# Fitting a nanobody's loops to a cupin surface

A lone tryptophan stands out among the prolines and charged residues of this site on the target, a cupin type-2 domain-containing protein.

Target sequence: MQIDPRTPTTKNPPEQFTGDVWLDPIASPRDEGQRMIVAKVRFAPGARTAWHSHALGQTLHITQGVAWVQPRGQEKVEATAGQTLYCPPGEEHWHGATPDSFMEHIAMLDAADDPATTTTWLEHVNDEDYRAVLRPPG

Starting nanobody: QVQLVESGGGLVQAGGSLRLSCAASGLILFLPYLAWFRRAPGKEREFVAAIRNGDSRTFYTDSVKGRFTISRDHAKNTVSLQMNSLRPEDTAVYYCATLFIFNNPFYWGQGTRVTVSA

In silico complex, binder last:
Amino acid sequence: MQIDPRTPTTKNPPEQFTGDVWLDPIASPRDEGQRMIVAKVRFAPGARTAWHSHALGQTLHITQGVAWVQPRGQEKVEATAGQTLYCPPGEEHWHGATPDSFMEHIAMLDAADDPATTTTWLEHVNDEDYRAVLRPPG
Amino acid sequence: QVQLVESGGGLVQAGGSLRLSCAASGLILFLPYLAWFRRAPGKEREFVAAIRNGDSRTFYTDSVKGRFTISRDHAKNTVSLQMNSLRPEDTAVYYCATLFIFNNPFYWGQGTRVTVSA
Repeated sequence: MQIDPRTPTTKNPPEQFTGDVWLDPIASPRDEGQRMIVAKVRFAPGARTAWHSHALGQTLHITQGVAWVQPRGQEKVEATAGQTLYCPPGEEHWHGATPDSFMEHIAMLDAADDPATTTTWLEHVNDEDYRAVLRPPG
Repeated sequence: QVQLVESGGGLVQAGGSLRLSCAASGLILFLPYLAWFRRAPGKEREFVAAIRNGDSRTFYTDSVKGRFTISRDHAKNTVSLQMNSLRPEDTAVYYCATLFIFNNPFYWGQGTRVTVSA
């Protein structure tokens, strides 16, 4: 057992994000057979991912604020701190903060055999789509 | 702090070989990839090769498969790119990088220039 050294925070790139987004790695594969990738990700108000998918799926656990999330072909939904989101393998989606506050989540996913498919990045989410109406809870 | 320092670039004739090396200091075991990218004059940066930390599995862009070999020396904390059968289109500045999300480098080196003459 060991305590890992602190990892510097990095800023995520505009090719894959709109607005300011920061990432702190938590875990990645270290030994034979491991696939787990975990990060803490913080979004400034109005910031969001591009559309994307994961070959082996993605789990998000919201730790602060309110997240907006939209699966492709469905209406945008809202998730709050304490909630967990599961995006199945291959499902295209985006997520981000609301216009009014920061949002932070833990991202959890598995490294794919083809690393280009661990995350497949698609188009940016324009302001019109970002501000589209929310799907009612339930 | 993570620092990545490339070396081994230079001028070589087509068909020749070069070995690039990247010394990593402060590298943290929980980053899943070490990789090489390149930027040809007037073009965008492109992925060349990666080695995954957990199982040492290697990945290559199609244009270099069979010619380039990426390897890692954990004891020396280095990653290398053996480039064989070089072509003029391999001319670029080559960058060592660490990756968390594939095709999205976290840390970059300064680059080393490779020129392949006809």

That tryptophan is target W121. Numbering runs sequentially along each chain, with no antibody scheme. All structures and outcomes here are computed predictions, unverified by experiment. Each variant is compared with its parent, the best design so far.

## Side chains across the three CDRs

The first variant swaps I to P at position 28, L to I at position 31 and Y to R at position 107. The starting nanobody has no reliable pose, so its contacts are unknown. If you make these swaps, predicted binding stays about the same. The pose remains uncertain, and the parent is kept.

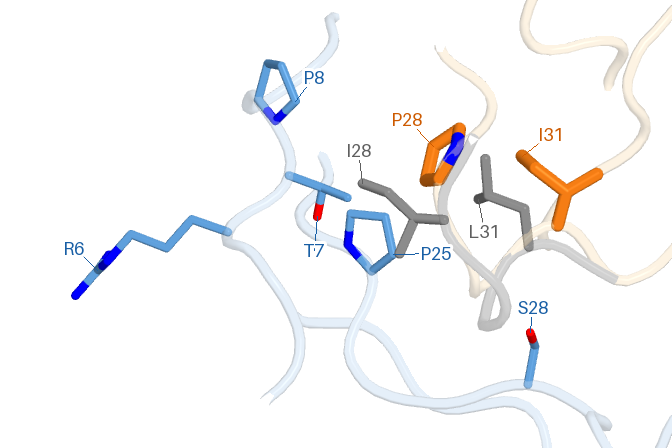
Swaps L to I at 31 and I to P at 28 near target T7, P8 and P25, with old side chains gray, new ones orange and target residues blue. Each close-up shows one of several predicted models, with close polar atoms joined by dashes; the description keeps to bonds found in a majority of the models.

Next come N to D at position 53 in CDR2 and, in CDR3, F to T at position 100 and F to P at position 102. This variant loses predicted affinity. Removing two aromatic rings may cost hydrophobic surface, but no dependable pose confirms it.

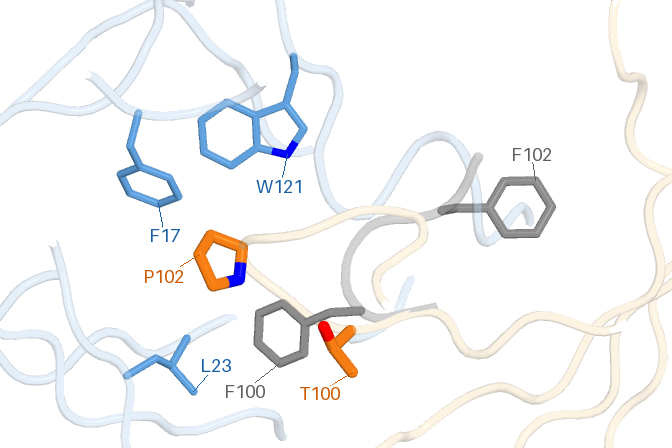
F to P at 102 and F to T at 100 near target F17, L23 and W121, with the parent overlaid on the variant's pose.

Following swaps of F to R at positions 102 and 106, the modelled complex shows impaired binding. Contacts are again unresolved, though CDR3 may prefer nonpolar rings to charges.

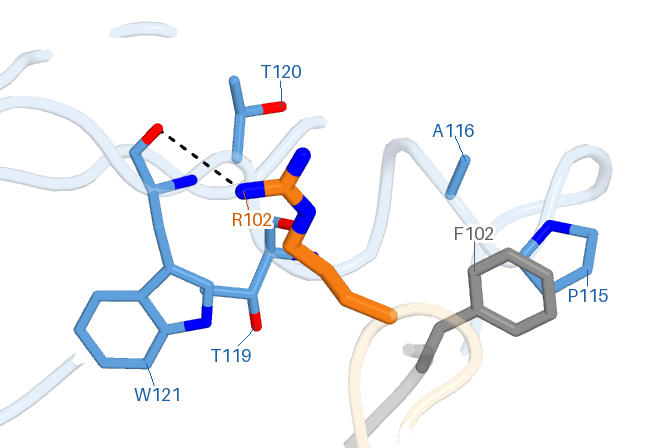
F to R at 102 near target P115, T119 and W121.

Now take G to S at position 54, L to I at position 99 and N to S at position 104. The thing to know about this trio is that it strengthens the predicted interaction, making it the parent. A credible pose emerges, with S54 against target P29 and D31 and S104 hydrogen-bonded to target Q16. Binder I99 has no consistent partner, and no single swap can claim the gain.

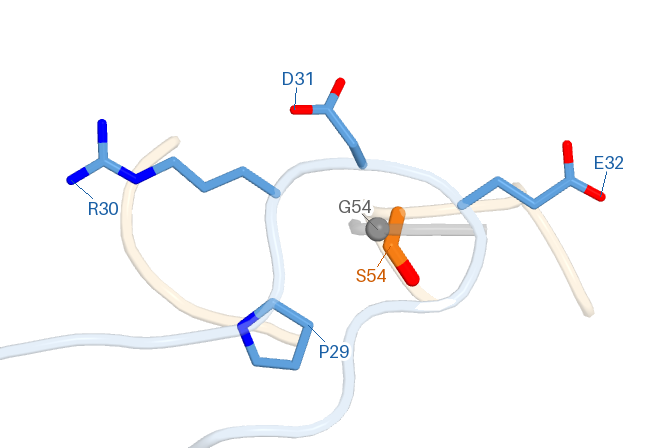
G to S at 54 beside target P29 to E32.

## Around the target's P29 loop

Binder P32 rests on target S28 and P29, S54 on target P29 and D31, and F100 on target L23, P25, S28, I37 and A39. Following P to Q at position 32, S to R at position 54 and F to L at position 100, the nanobody is expected to bind far less tightly. Its pose becomes uncertain. Leucine may underfill the hydrophobic patch, though either other swap could contribute.

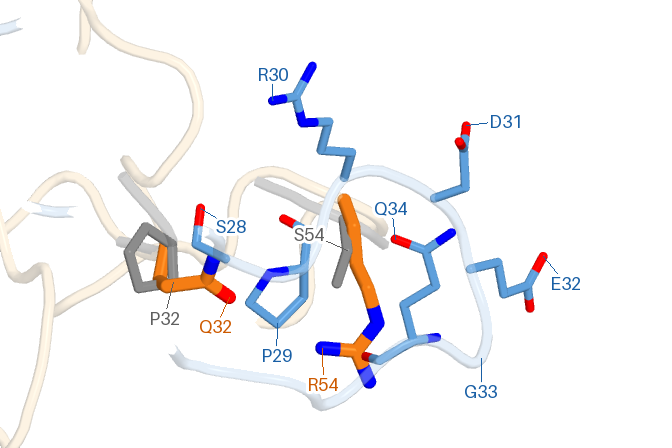
S to R at 54 and P to Q at 32 near target S28 to Q34, with the variant overlaid on the parent's pose.

Consider S to D at position 54, beside target P29 and D31, with N to D at position 103, where asparagine hydrogen-bonds to the backbone of target A116 and T119. Here's the deal: predicted binding is about the same, and the parent stays. The pose shifts, D54 loses its contacts, and D103 bonds to the backbone of target T118 and T119. Gains and losses may cancel.

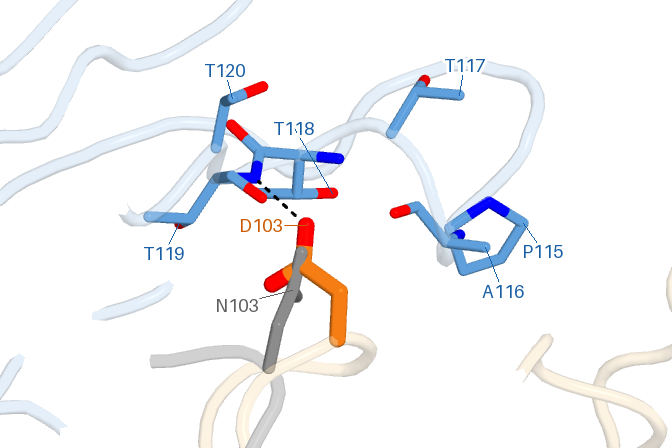
N to D at 103 beside target P115 to T120.

Binder P32 and S54 both touch target P29. If you swap P to E at position 32 and S to Y at position 54, predicted binding goes down. No clear pose explains it, though glutamate may suit proline's nonpolar contact poorly.

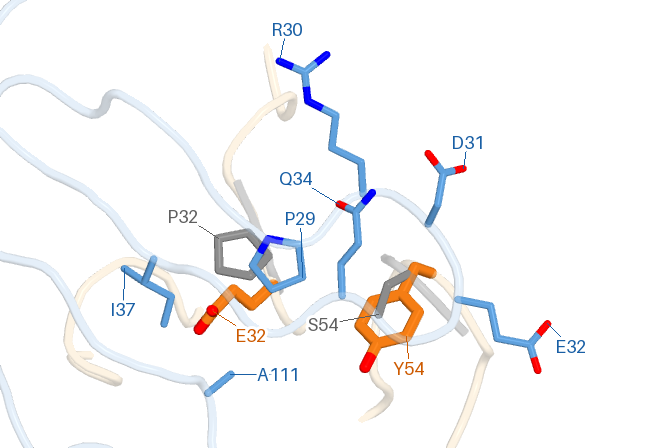
S to Y at 54 and P to E at 32 near target P29, D31 and I37.

## Target R35, D113 and the L23 patch

Binder R52 lies near the like-charged target R35, while S104 hydrogen-bonds to target Q16. The variant with R to H at position 52 and S to T at position 104 gains predicted affinity and becomes the parent. H52 contacts target D113 and bonds to its backbone, T104 only grazes target Q16, and binder Y33 gains a hydrogen bond to target T118. Relief of charge repulsion may help in this setting.

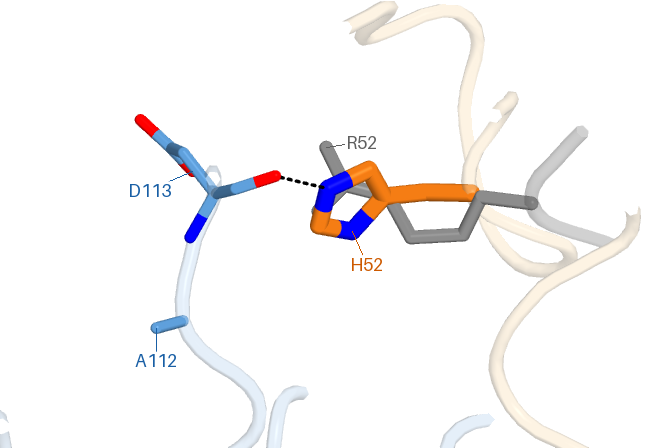
R to H at 52 beside target A112 and D113.

Next are H to W at position 52, F to W at position 100 and F to L at position 106. H52 touches target D113, both phenylalanines touch target L23 and P25, F100 also reaches target I37 and A39, and F106 reaches target T10. Following these swaps, the modelled complex shows improved binding, and all three carry forward. W52 lies against target P29, R35 and A111, W100 meets target L23, and L106 just brushes target T10. The broad indole rings may bury more surface.

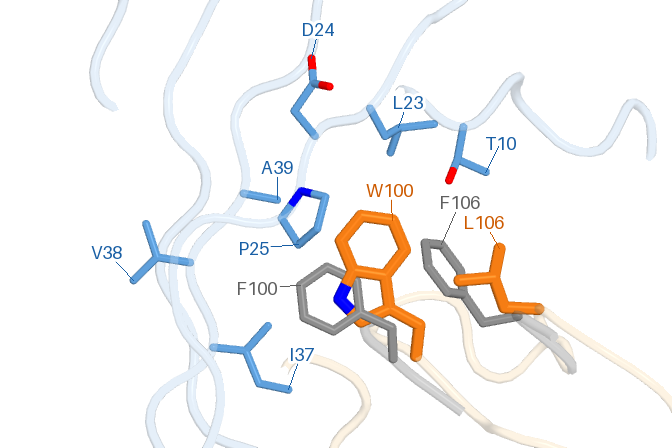
F to W at 100 and F to L at 106 near target T10, L23 and P25.

In this parent, W52 covers target P29, R35 and A111, and T104 hydrogen-bonds to target Q16. The thing to know about W to R at position 52 with T to D at position 104 is that it greatly weakens the predicted interaction. No reliable pose remains. The new charges may be hard to accommodate with the loops as they stand.

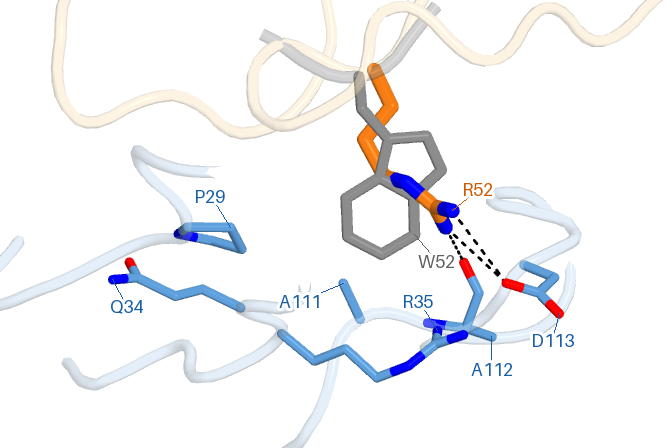
W to R at 52 near target P29, R35 and D113.

The next variant repeats W to R at position 52 and T to D at position 104, adding S to G at position 54, where serine touches target P29, R30 and D31. Following these swaps, the nanobody is expected to bind more tightly, and it becomes the parent.

R52 still lies against target R35, but forms a salt bridge with target D113 and bonds to the backbone of target A111 and A112. Binder D55 pairs with target R35, and I101 gains a backbone hydrogen bond to target W121, while D104 sits near the like-charged target E15. Only position 54 separates this variant from the previous one. Glycine hardly touches the target, so its flexibility probably lets CDR2 position its charges.

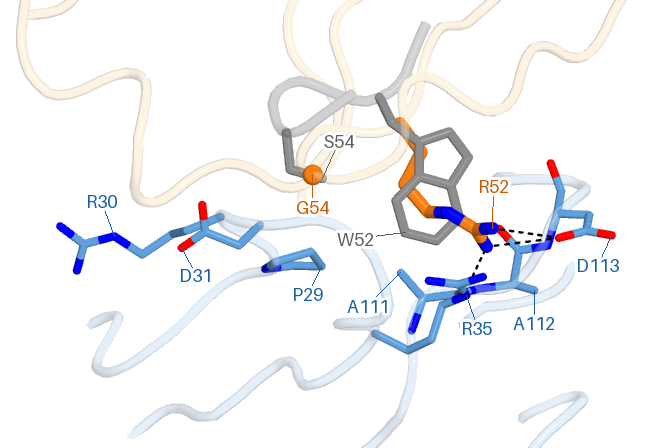
W to R at 52 and S to G at 54 near target P29, R35 and D113.

Now swap G to S at position 54, which skims target P29 to E32, and D to Y at position 55, the partner of target R35. Here's the deal with this variant: it is predicted to bind far worse. S54 gains a hydrogen bond to target E32, but the salt bridge to target R35 disappears, as does R52's bond to target A112. Lost charge pairing and a stiffer loop could both matter.

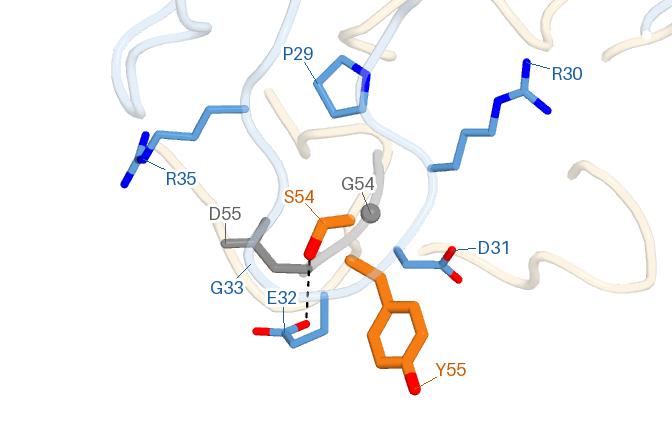
G to S at 54 and D to Y at 55 near target E32 and R35.

## The target's A111 to W121 stretch and its neighbours

Binder Y33 contacts target A111 and P115 and hydrogen-bonds to target A112 and T118. G54 skims the target's P29 loop, and N103 leans on target W121. If you swap Y to P at position 33, G to H at position 54 and N to S at position 103, predicted binding falls steeply. The pose is unresolved, but losing tyrosine's ring and hydroxyl is one plausible cause.

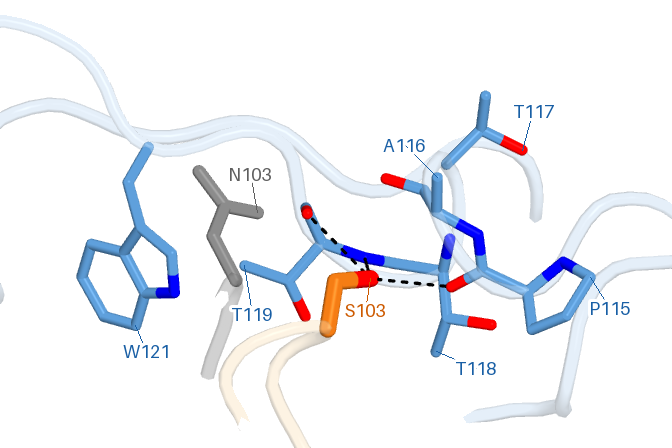
N to S at 103 near target T118, T119 and W121.

Binder R52 pairs with target D113, G54 borders target P29, and W100 now spans target T10, L23, D24, P25 and A39. The variant with R to Q at position 52, G to I at position 54 and W to N at position 100 loses much predicted affinity. It has no trustworthy pose, perhaps because it surrenders charge, flexibility and a large ring together.

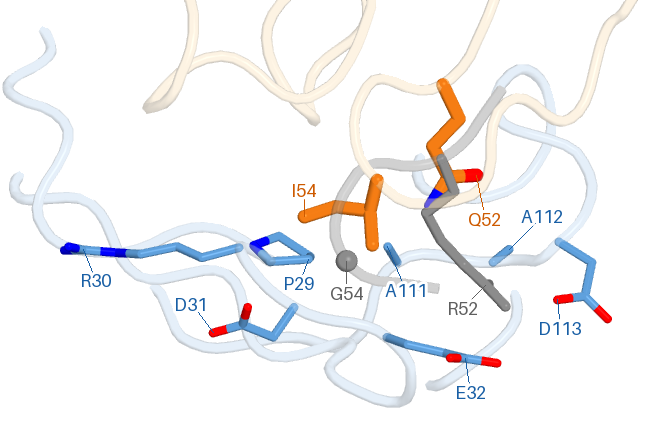
R to Q at 52 and G to I at 54 near target P29, A111 and D113.

Binder Y33 bonds to target A112 and T118, R57 forms a salt bridge with target D113, and L106 grazes target T10. Following Y to E at position 33, R to Q at position 57 and L to W at position 106, the modelled complex shows severely impaired binding. New contacts are unknown, but a more negative binder may be repelled near target D113.

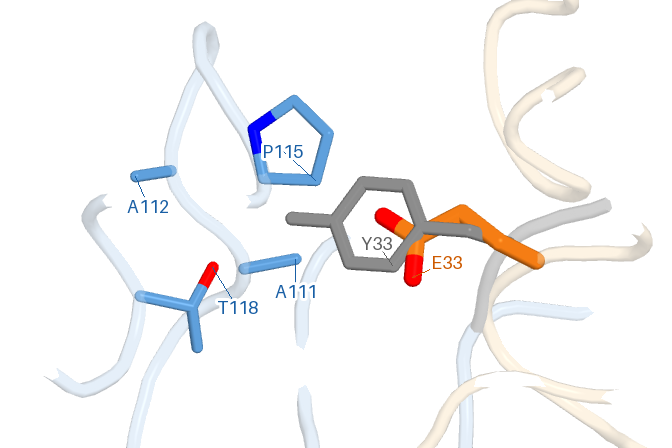
Y to E at 33 near target A111, A112, P115 and T118.

Binder I99 now rests on target P115, and the I101 backbone bonds to target W121. The thing to know about I to E at position 99 with I to D at position 101 is that it sharply weakens the predicted interaction. No firm pose results, plausibly because carboxylates are costly to bury against nonpolar surface.

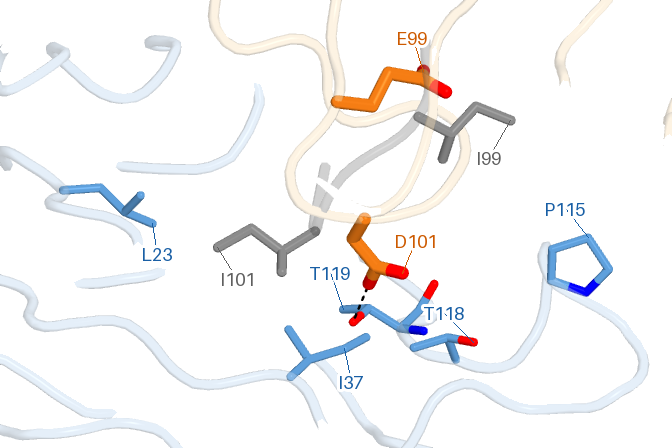
I to D at 101 and I to E at 99 near target L23, I37 and P115.

Binder L31 brushes target S28, I101 bonds to target W121, and F102 nestles among target T10, P13, F17 and L23. Following L to I at position 31, I to V at position 101 and F to I at position 102, the nanobody is expected to bind less tightly. I31 still brushes target S28, V101's backbone bonds to target T119 instead, and I102 touches target L23 and L109. Binder W100 loses target T10 and A39, suggesting that smaller side chains reseat CDR3 less snugly.

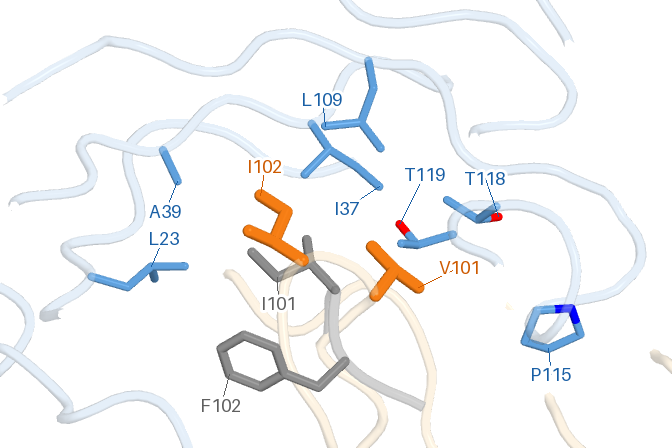
F to I at 102 and I to V at 101 near target L23, L109 and T119, with the parent overlaid on the variant's pose.

## The whole interface

The best design overall is the parent combining R52, G54 and D104: QVQLVESGGGLVQAGGSLRLSCAASGLILFLPYLAWFRRAPGKEREFVAAIRNGDSRTFYTDSVKGRFTISRDHAKNTVSLQMNSLRPEDTAVYYCATIWIFNDPLYWGQGTRVTVSA

It has a confidently modelled interface and is predicted to bind far better than the start. Positions 52 and 54 are back to their starting residues, leaving I99, W100, D104 and L106 as the net changes.

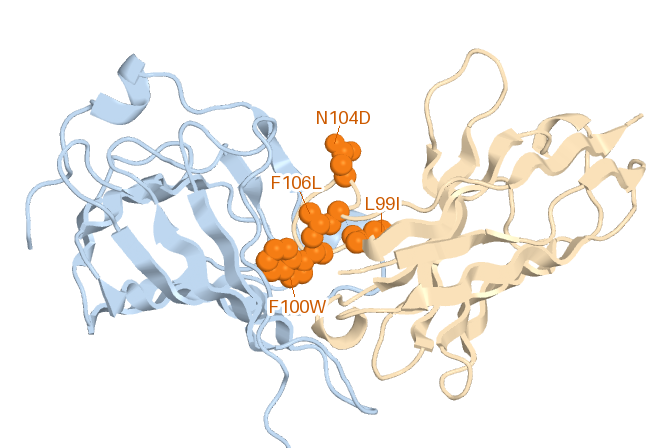
The final complex, with the target pale blue, the binder pale orange and side chains that differ from the start as orange spheres.

The predictions favor large aromatics at binder positions 100 and 102 over the target's L23 patch, and nonpolar residues at 99 and 101, beside target P115 and W121. In CDR1, they favor keeping P32 against target I37 and Y33 bonded to target A112 and T118. In CDR2, they favor R52 and R57 around target D113, with D55 facing target R35 and a flexible G54.

They argue against burying charge at binder positions 99 and 101, shrinking the aromatics at 33, 100 and 102, or enlarging G54 in this final setting. Most swaps came in groups, so these preferences are firmer for combinations than for single residues.